Mutating a minibinder against a bacterial YgiT-type zinc finger protein

We begin with a 67-residue minibinder that lays its fifth strand alongside a strand of its target, a bacterial YgiT-type zinc finger domain-containing protein. Every structure and change in binding we discuss is predicted, not measured.

The target: MLPMNKCFFCSGDLVEKQVTEIVRGGGNTATLNVKALVCQSCGERYYHADVVRQFEEIKAKLETQKTEDFKLVGQAFEIS

The starting design: NLGWRVEEIPFEEVKDGITYTLYWATDKDGRLRLVIQVGEIISIIDERKANAATARRIKRNMKRQLQ

Computed backbone of the complex, before any changes:
Amino acid sequence: MLPMNKCFFCSGDLVEKQVTEIVRGGGNTATLNVKALVCQSCGERYYHADVVRQFEEIKAKLETQKTEDFKLVGQAFEIS
Amino acid sequence: NLGWRVEEIPFEEVKDGITYTLYWATDKDGRLRLVIQVGEIISIIDERKANAATARRIKRNMKRQLQ
């Protein structure tokens, strides 16, 4: 049973979904799929605390370049 | 616990029969965020993206609770 079923902002229904999230750090970008509650009216996303801690851990690894266990999927370029 | 600096005493708001715990916190990048929490479920809102009227009302309620 969901601990909350209504969006704080718009009172819309929250539905559990797998979503792709982006974490940035150290000039790099990582993506991952996580479970979130998504408001069907306004799209606001709510996460379990463990997922938020995971985002922070990934960000720290990106900032310190400790990414040897991440799969390289592409490169990003700056146009100057 | 996210390891962020909590800026003010958390407060509660009841909406649709749900009790939300809300607090302002500064993340590790120095950005002010509004955290909205029900049990283990968390939403994190950048202040600039939050509705200004909603943010102002929440801050006013926190000041009243501190009197």

Binder E40 and I42 form backbone hydrogen bonds with target A49 and Y47, and between them I41 nestles against target L37 and Y46 through H48. Binder Y20, L22, I36 and I58 gather around F8, on a target loop. Each mutant is built on the best design so far, which we call the parent sequence.

1. We start with E13A and L66I. Binder E13 leans on target F8, while L66, in the helix, has no lasting contact. In this mutant, predicted binding is about as strong as in the parent sequence, which we keep. Neither new residue engages the target, so the glutamate's contact seems dispensable.

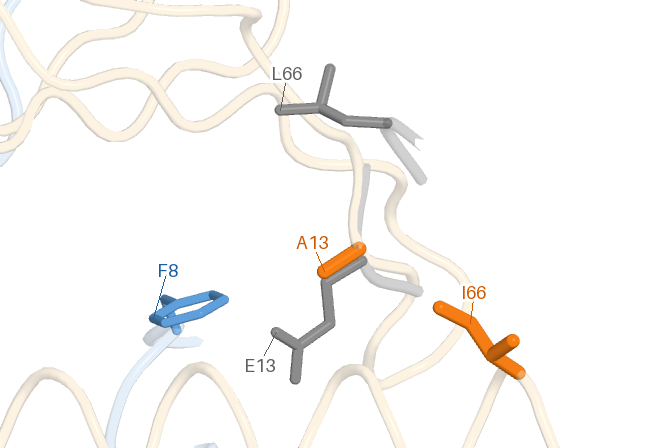
E13A and L66I with target F8; old side chains are gray, new ones orange and target residues blue. Dashes in these pictures mark polar contacts in a single prediction; the description keeps to bonds found in a majority of the models.

2. Next come E12Q, S43N and I44V. Binder E12 is off the interface; in the fifth strand, S43 touches target E44, R45 and Y46, and I44 meets target V52. Due to these mutations, the modelled interaction is reinforced, and this becomes the parent sequence. N43 keeps E44 and Y46, V44 releases V52, and binder N1 gains a backbone hydrogen bond to target R53. We cannot credit any one mutation.

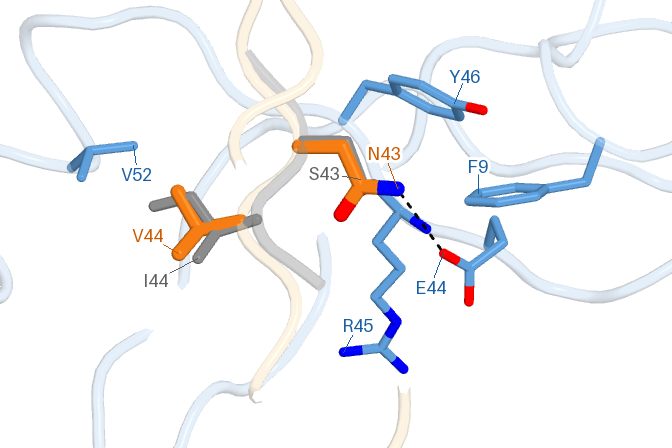
S43N and I44V with target E44, R45, Y46 and V52.

3. Consider L2K, N43M and R57F. Binder L2 rests on target V52, N43 hydrogen-bonds to target E44, and the helix's R57 grazes target F8. With these mutations, affinity is expected to fall sharply, so we discard them. No reliable placement emerges; losing the hydrogen bond or putting charge beside V52 may contribute.

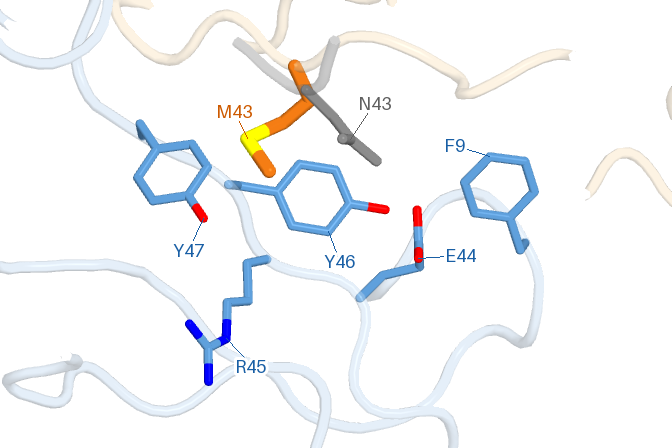
N43M overlaid on the parent sequence's pose, with target E44, R45 and Y46.

4. Now take L2Q and I41N. Binder L2 touches target V52, and I41 covers target P3, M4, L37, Y46 and H48. In this mutant, computed binding is far weaker than in the parent sequence, which stays. Its position on the target is uncertain, but polar amides plausibly suit these greasy surfaces poorly.

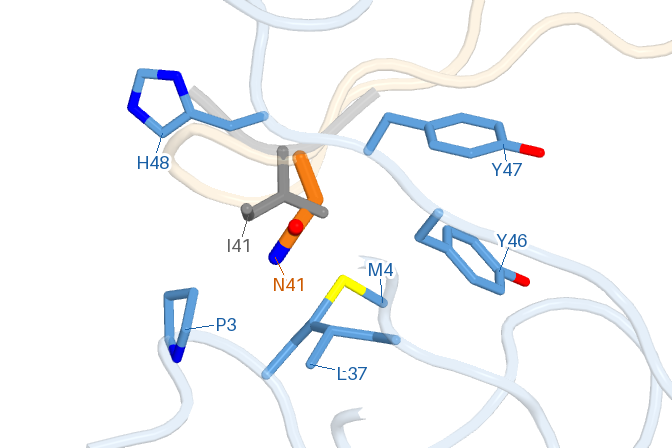
I41N overlaid on the parent sequence's pose, with target P3, M4, L37 and Y46.

5. I45Y and R57W alter a binder loop residue resting on target F9 and the arginine skimming target F8. They leave the predicted interaction essentially undisturbed, and we adopt neither. W57 lies against both phenylalanines while Y45 loses its hold, so gain and loss may cancel.

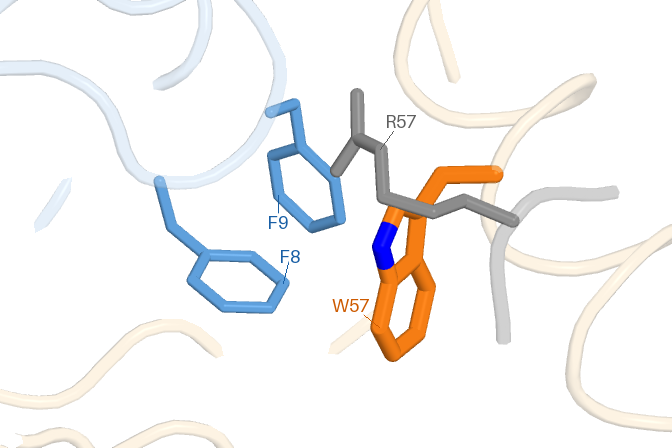
R57W with target F8 and F9, the old binder overlaid on the new pose.

6. We turn to D16E, L22F and I41V. Binder D16 touches target K6 and S11, L22 meets target F8, and I41 covers the patch around target Y46. Given these mutations, affinity is predicted to decrease, so the parent sequence stands. Binder E16 retains only S11, F22 still meets F8, and V41 loses target M4 and H48. Valine may be too short to span the patch.

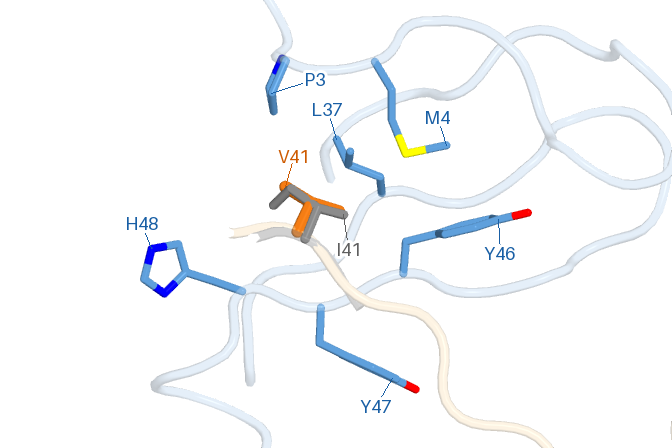
I41V with target P3, M4, L37, Y46 and H48.

7. What about K15I and I36A? Binder K15, in the second strand, hydrogen-bonds to target F8's backbone, and I36, in the fourth, presses against target F8 and F9. In this mutant, the modelled bond with the target is much weaker, and we drop it. Its contacts cannot be trusted, though isoleucine's side chain offers no hydrogen bond and alanine probably leaves a gap.

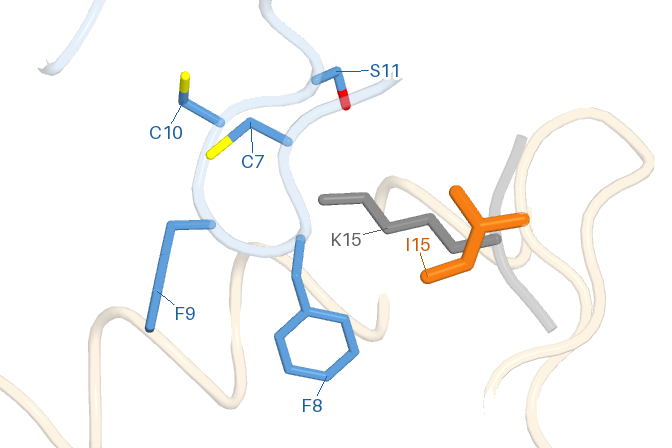
K15I with the target loop from C7 to S11.

8. N1E and K15F replace the binder's hydrogen-bonding partners for target R53 and F8. Due to this pair, the predicted interaction is undermined, and we keep neither. The complex is too uncertain for its contacts to explain why.

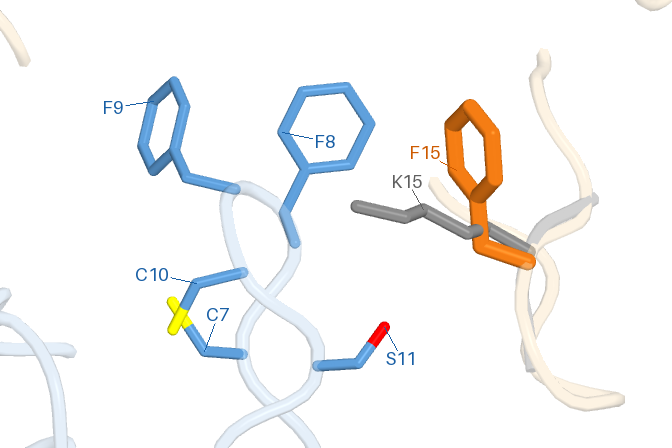
K15F with target C7 through S11.

9. Here we combine L2E, K15M and I41F, at binder positions touching target V52, the F8 backbone and the Y46 patch, respectively. With them, we expect affinity to decrease, so the parent sequence remains. There is no dependable pose to inspect; charge beside V52, a lost hydrogen bond or a crowded ring could each matter.

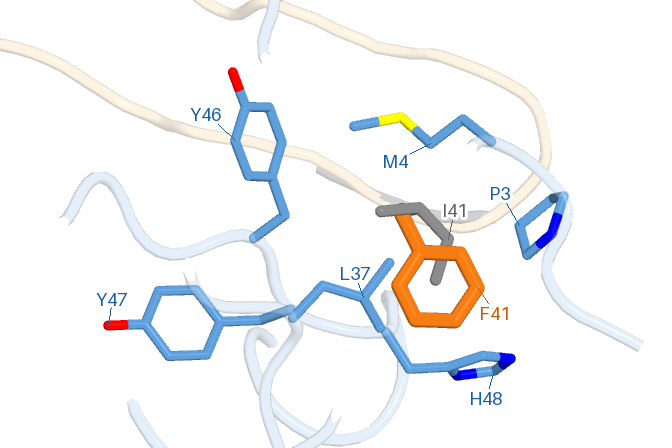
I41F with target P3, M4, L37 and Y46.

10. I41R and R57M change the binder's isoleucine on the Y46 patch and its arginine brushing target F8. In this mutant, predicted binding is far stronger, and it becomes the parent sequence. R41 forms a salt bridge with target E16 and touches target L37, while M57 settles on target F9. Binder I36 and V38 also reach target Y46 and F8, though K15 loses its hydrogen bond. The charge pair might help, as might flexible, nonpolar methionine against an aromatic ring.

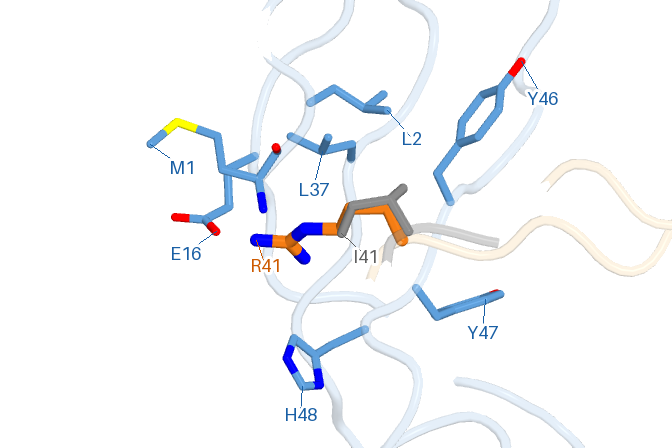
I41R with target E16, L37 and Y46.

11. Now R41I and K59A remove the binder's partner for target E16 and a helix lysine with no persistent contact. Due to these mutations, the computed interaction is reinforced, and we carry both forward. I41 spreads over target P3, M4 and Y46 through H48, while A59 stays off the interface. The salt bridge therefore looks unnecessary, which suggests, without isolating it, that M57 drove the previous gain.

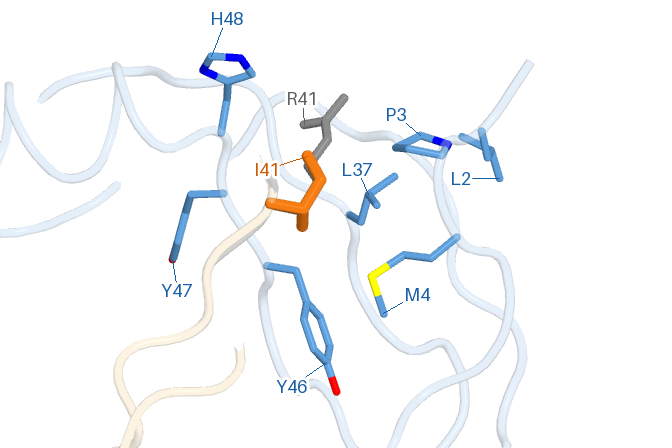
R41I with target P3, M4, Y46, Y47 and H48.

12. N1Q and N43A alter binder residues hydrogen-bonded to target R53 and E44. With this pair, affinity is predicted to drop, so we leave it behind. Q1 only skims R53, and A43 still touches target Y46 but cannot bond to E44. The lost polar contacts are a likely cause.

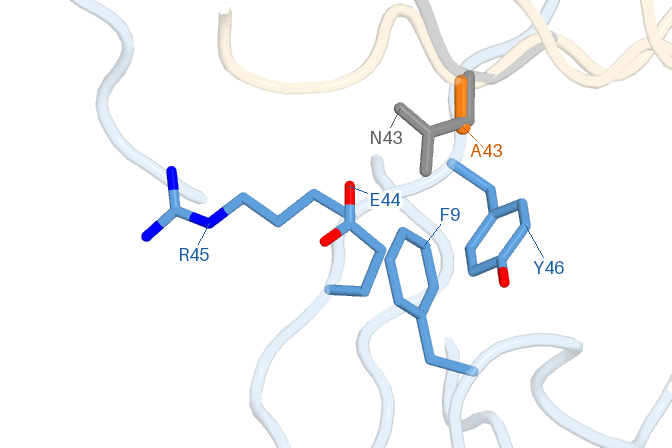
N43A with target F9, E44, R45 and Y46.

13. Take the neighbours E40I and I41K. Binder E40 contacts target H48 and A49, and I41 covers the Y46 patch. In this mutant, modelled binding is weaker than in the parent sequence, which we retain. I40 preserves its contacts, but K41 touches only target L37, pointing to lost hydrophobic packing.

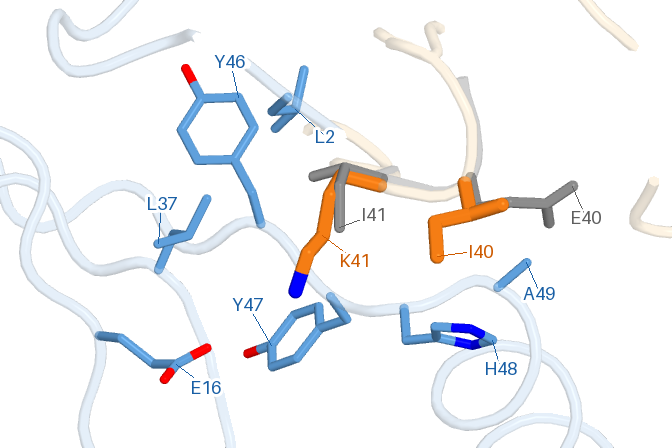
E40I and I41K with target L37, Y46, H48 and A49.

14. We pair I41R, on that same patch, with R64L, where the binder's helix just reaches target S11. Due to these mutations, the predicted interaction is undermined, and neither is kept. R41 again bridges to target E16 and touches L37, while L64 makes no steady contact. The bridge apparently fails to repay isoleucine's packing, although R64L may share the blame.

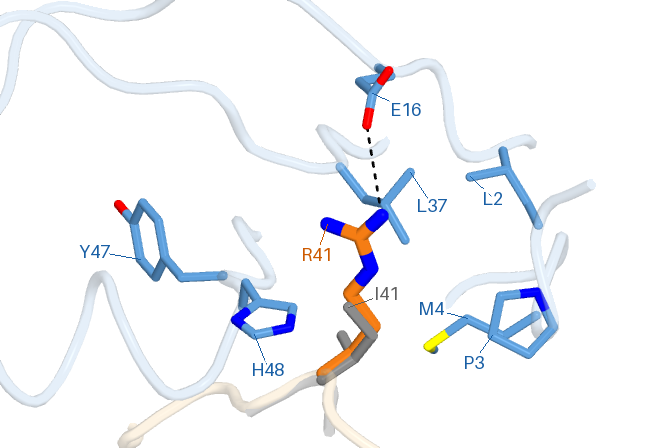
I41R with target P3, M4, E16 and L37.

15. Next are N43I and M62I. Binder N43 contacts target E44 and Y46, and M62, in the helix, lies against target F8. Given these mutations, expected affinity falls steeply, and the parent sequence holds. I43 touches target F9, E44 and Y46 without the hydrogen bond; I62 keeps F8, but binder N61 loses its bond to F9's backbone. Extra nonpolar contact seems a poor substitute for those bonds.

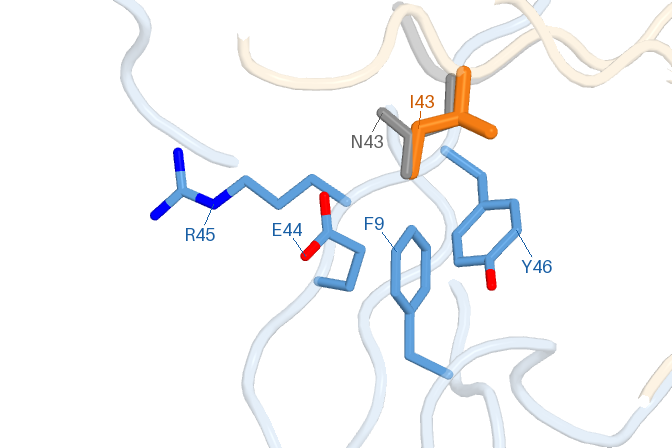
N43I with target F9, E44 and Y46.

16. I41V, I45V and M62G shorten binder side chains on the target's Y46 patch, F9 and F8, respectively. In this mutant, computed binding is far weaker, and we set it aside. The binder shifts: V41 loses target M4, Y47 and H48, V45 keeps F9, and G62 leaves F8. Thinner packing probably contributes, and glycine may also loosen the helix.

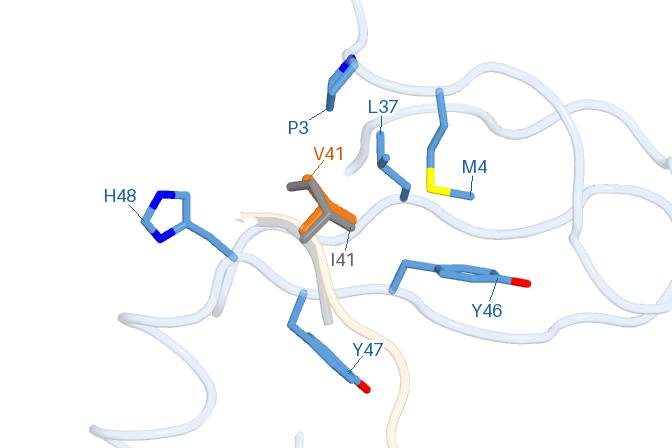
I41V with target P3, M4, L37 and Y46 through H48.

Our best design is thus mutant 11, carrying E12Q, S43N, I44V, R57M and K59A. It is predicted to bind far better than the start, with a confidently modelled interface.

Its sequence: NLGWRVEEIPFQEVKDGITYTLYWATDKDGRLRLVIQVGEIINVIDERKANAATARMIARNMKRQLQ

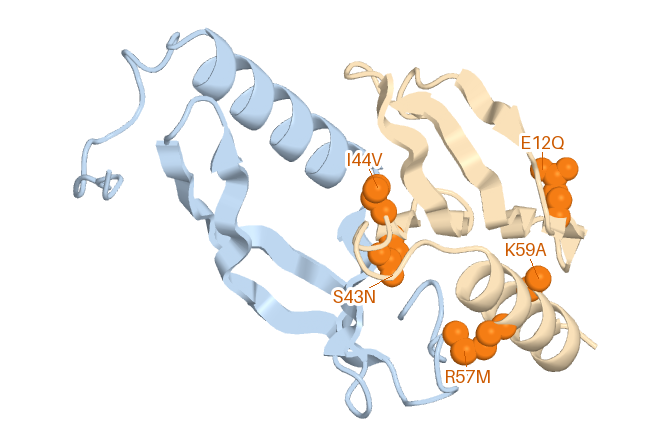
The final complex, with the target pale blue, the binder pale orange and side chains that differ from the start as orange spheres.

So what does this target want? The predictions favor a binder strand whose positions 40 and 42 pair with the backbone of target A49 and Y47. They favor isoleucine at 41, spanning target P3, M4 and Y46 through H48, and a small polar side chain such as asparagine at 43, bonding to target E44. Around target F8 and F9 they favor hydrophobic cover from binder I36, I45, M57 and M62, and against target V52, leucine at 2.

They argue against shrinking those hydrophobic residues, making binder position 2 polar, or making 15 or 43 nonpolar. At 41, shorter, aromatic and polar replacements all appear in poorer mutants, and even salt-bridging arginine trails isoleucine in the closest comparisons. Because the mutations always come in groups, each of these preferences remains an inference.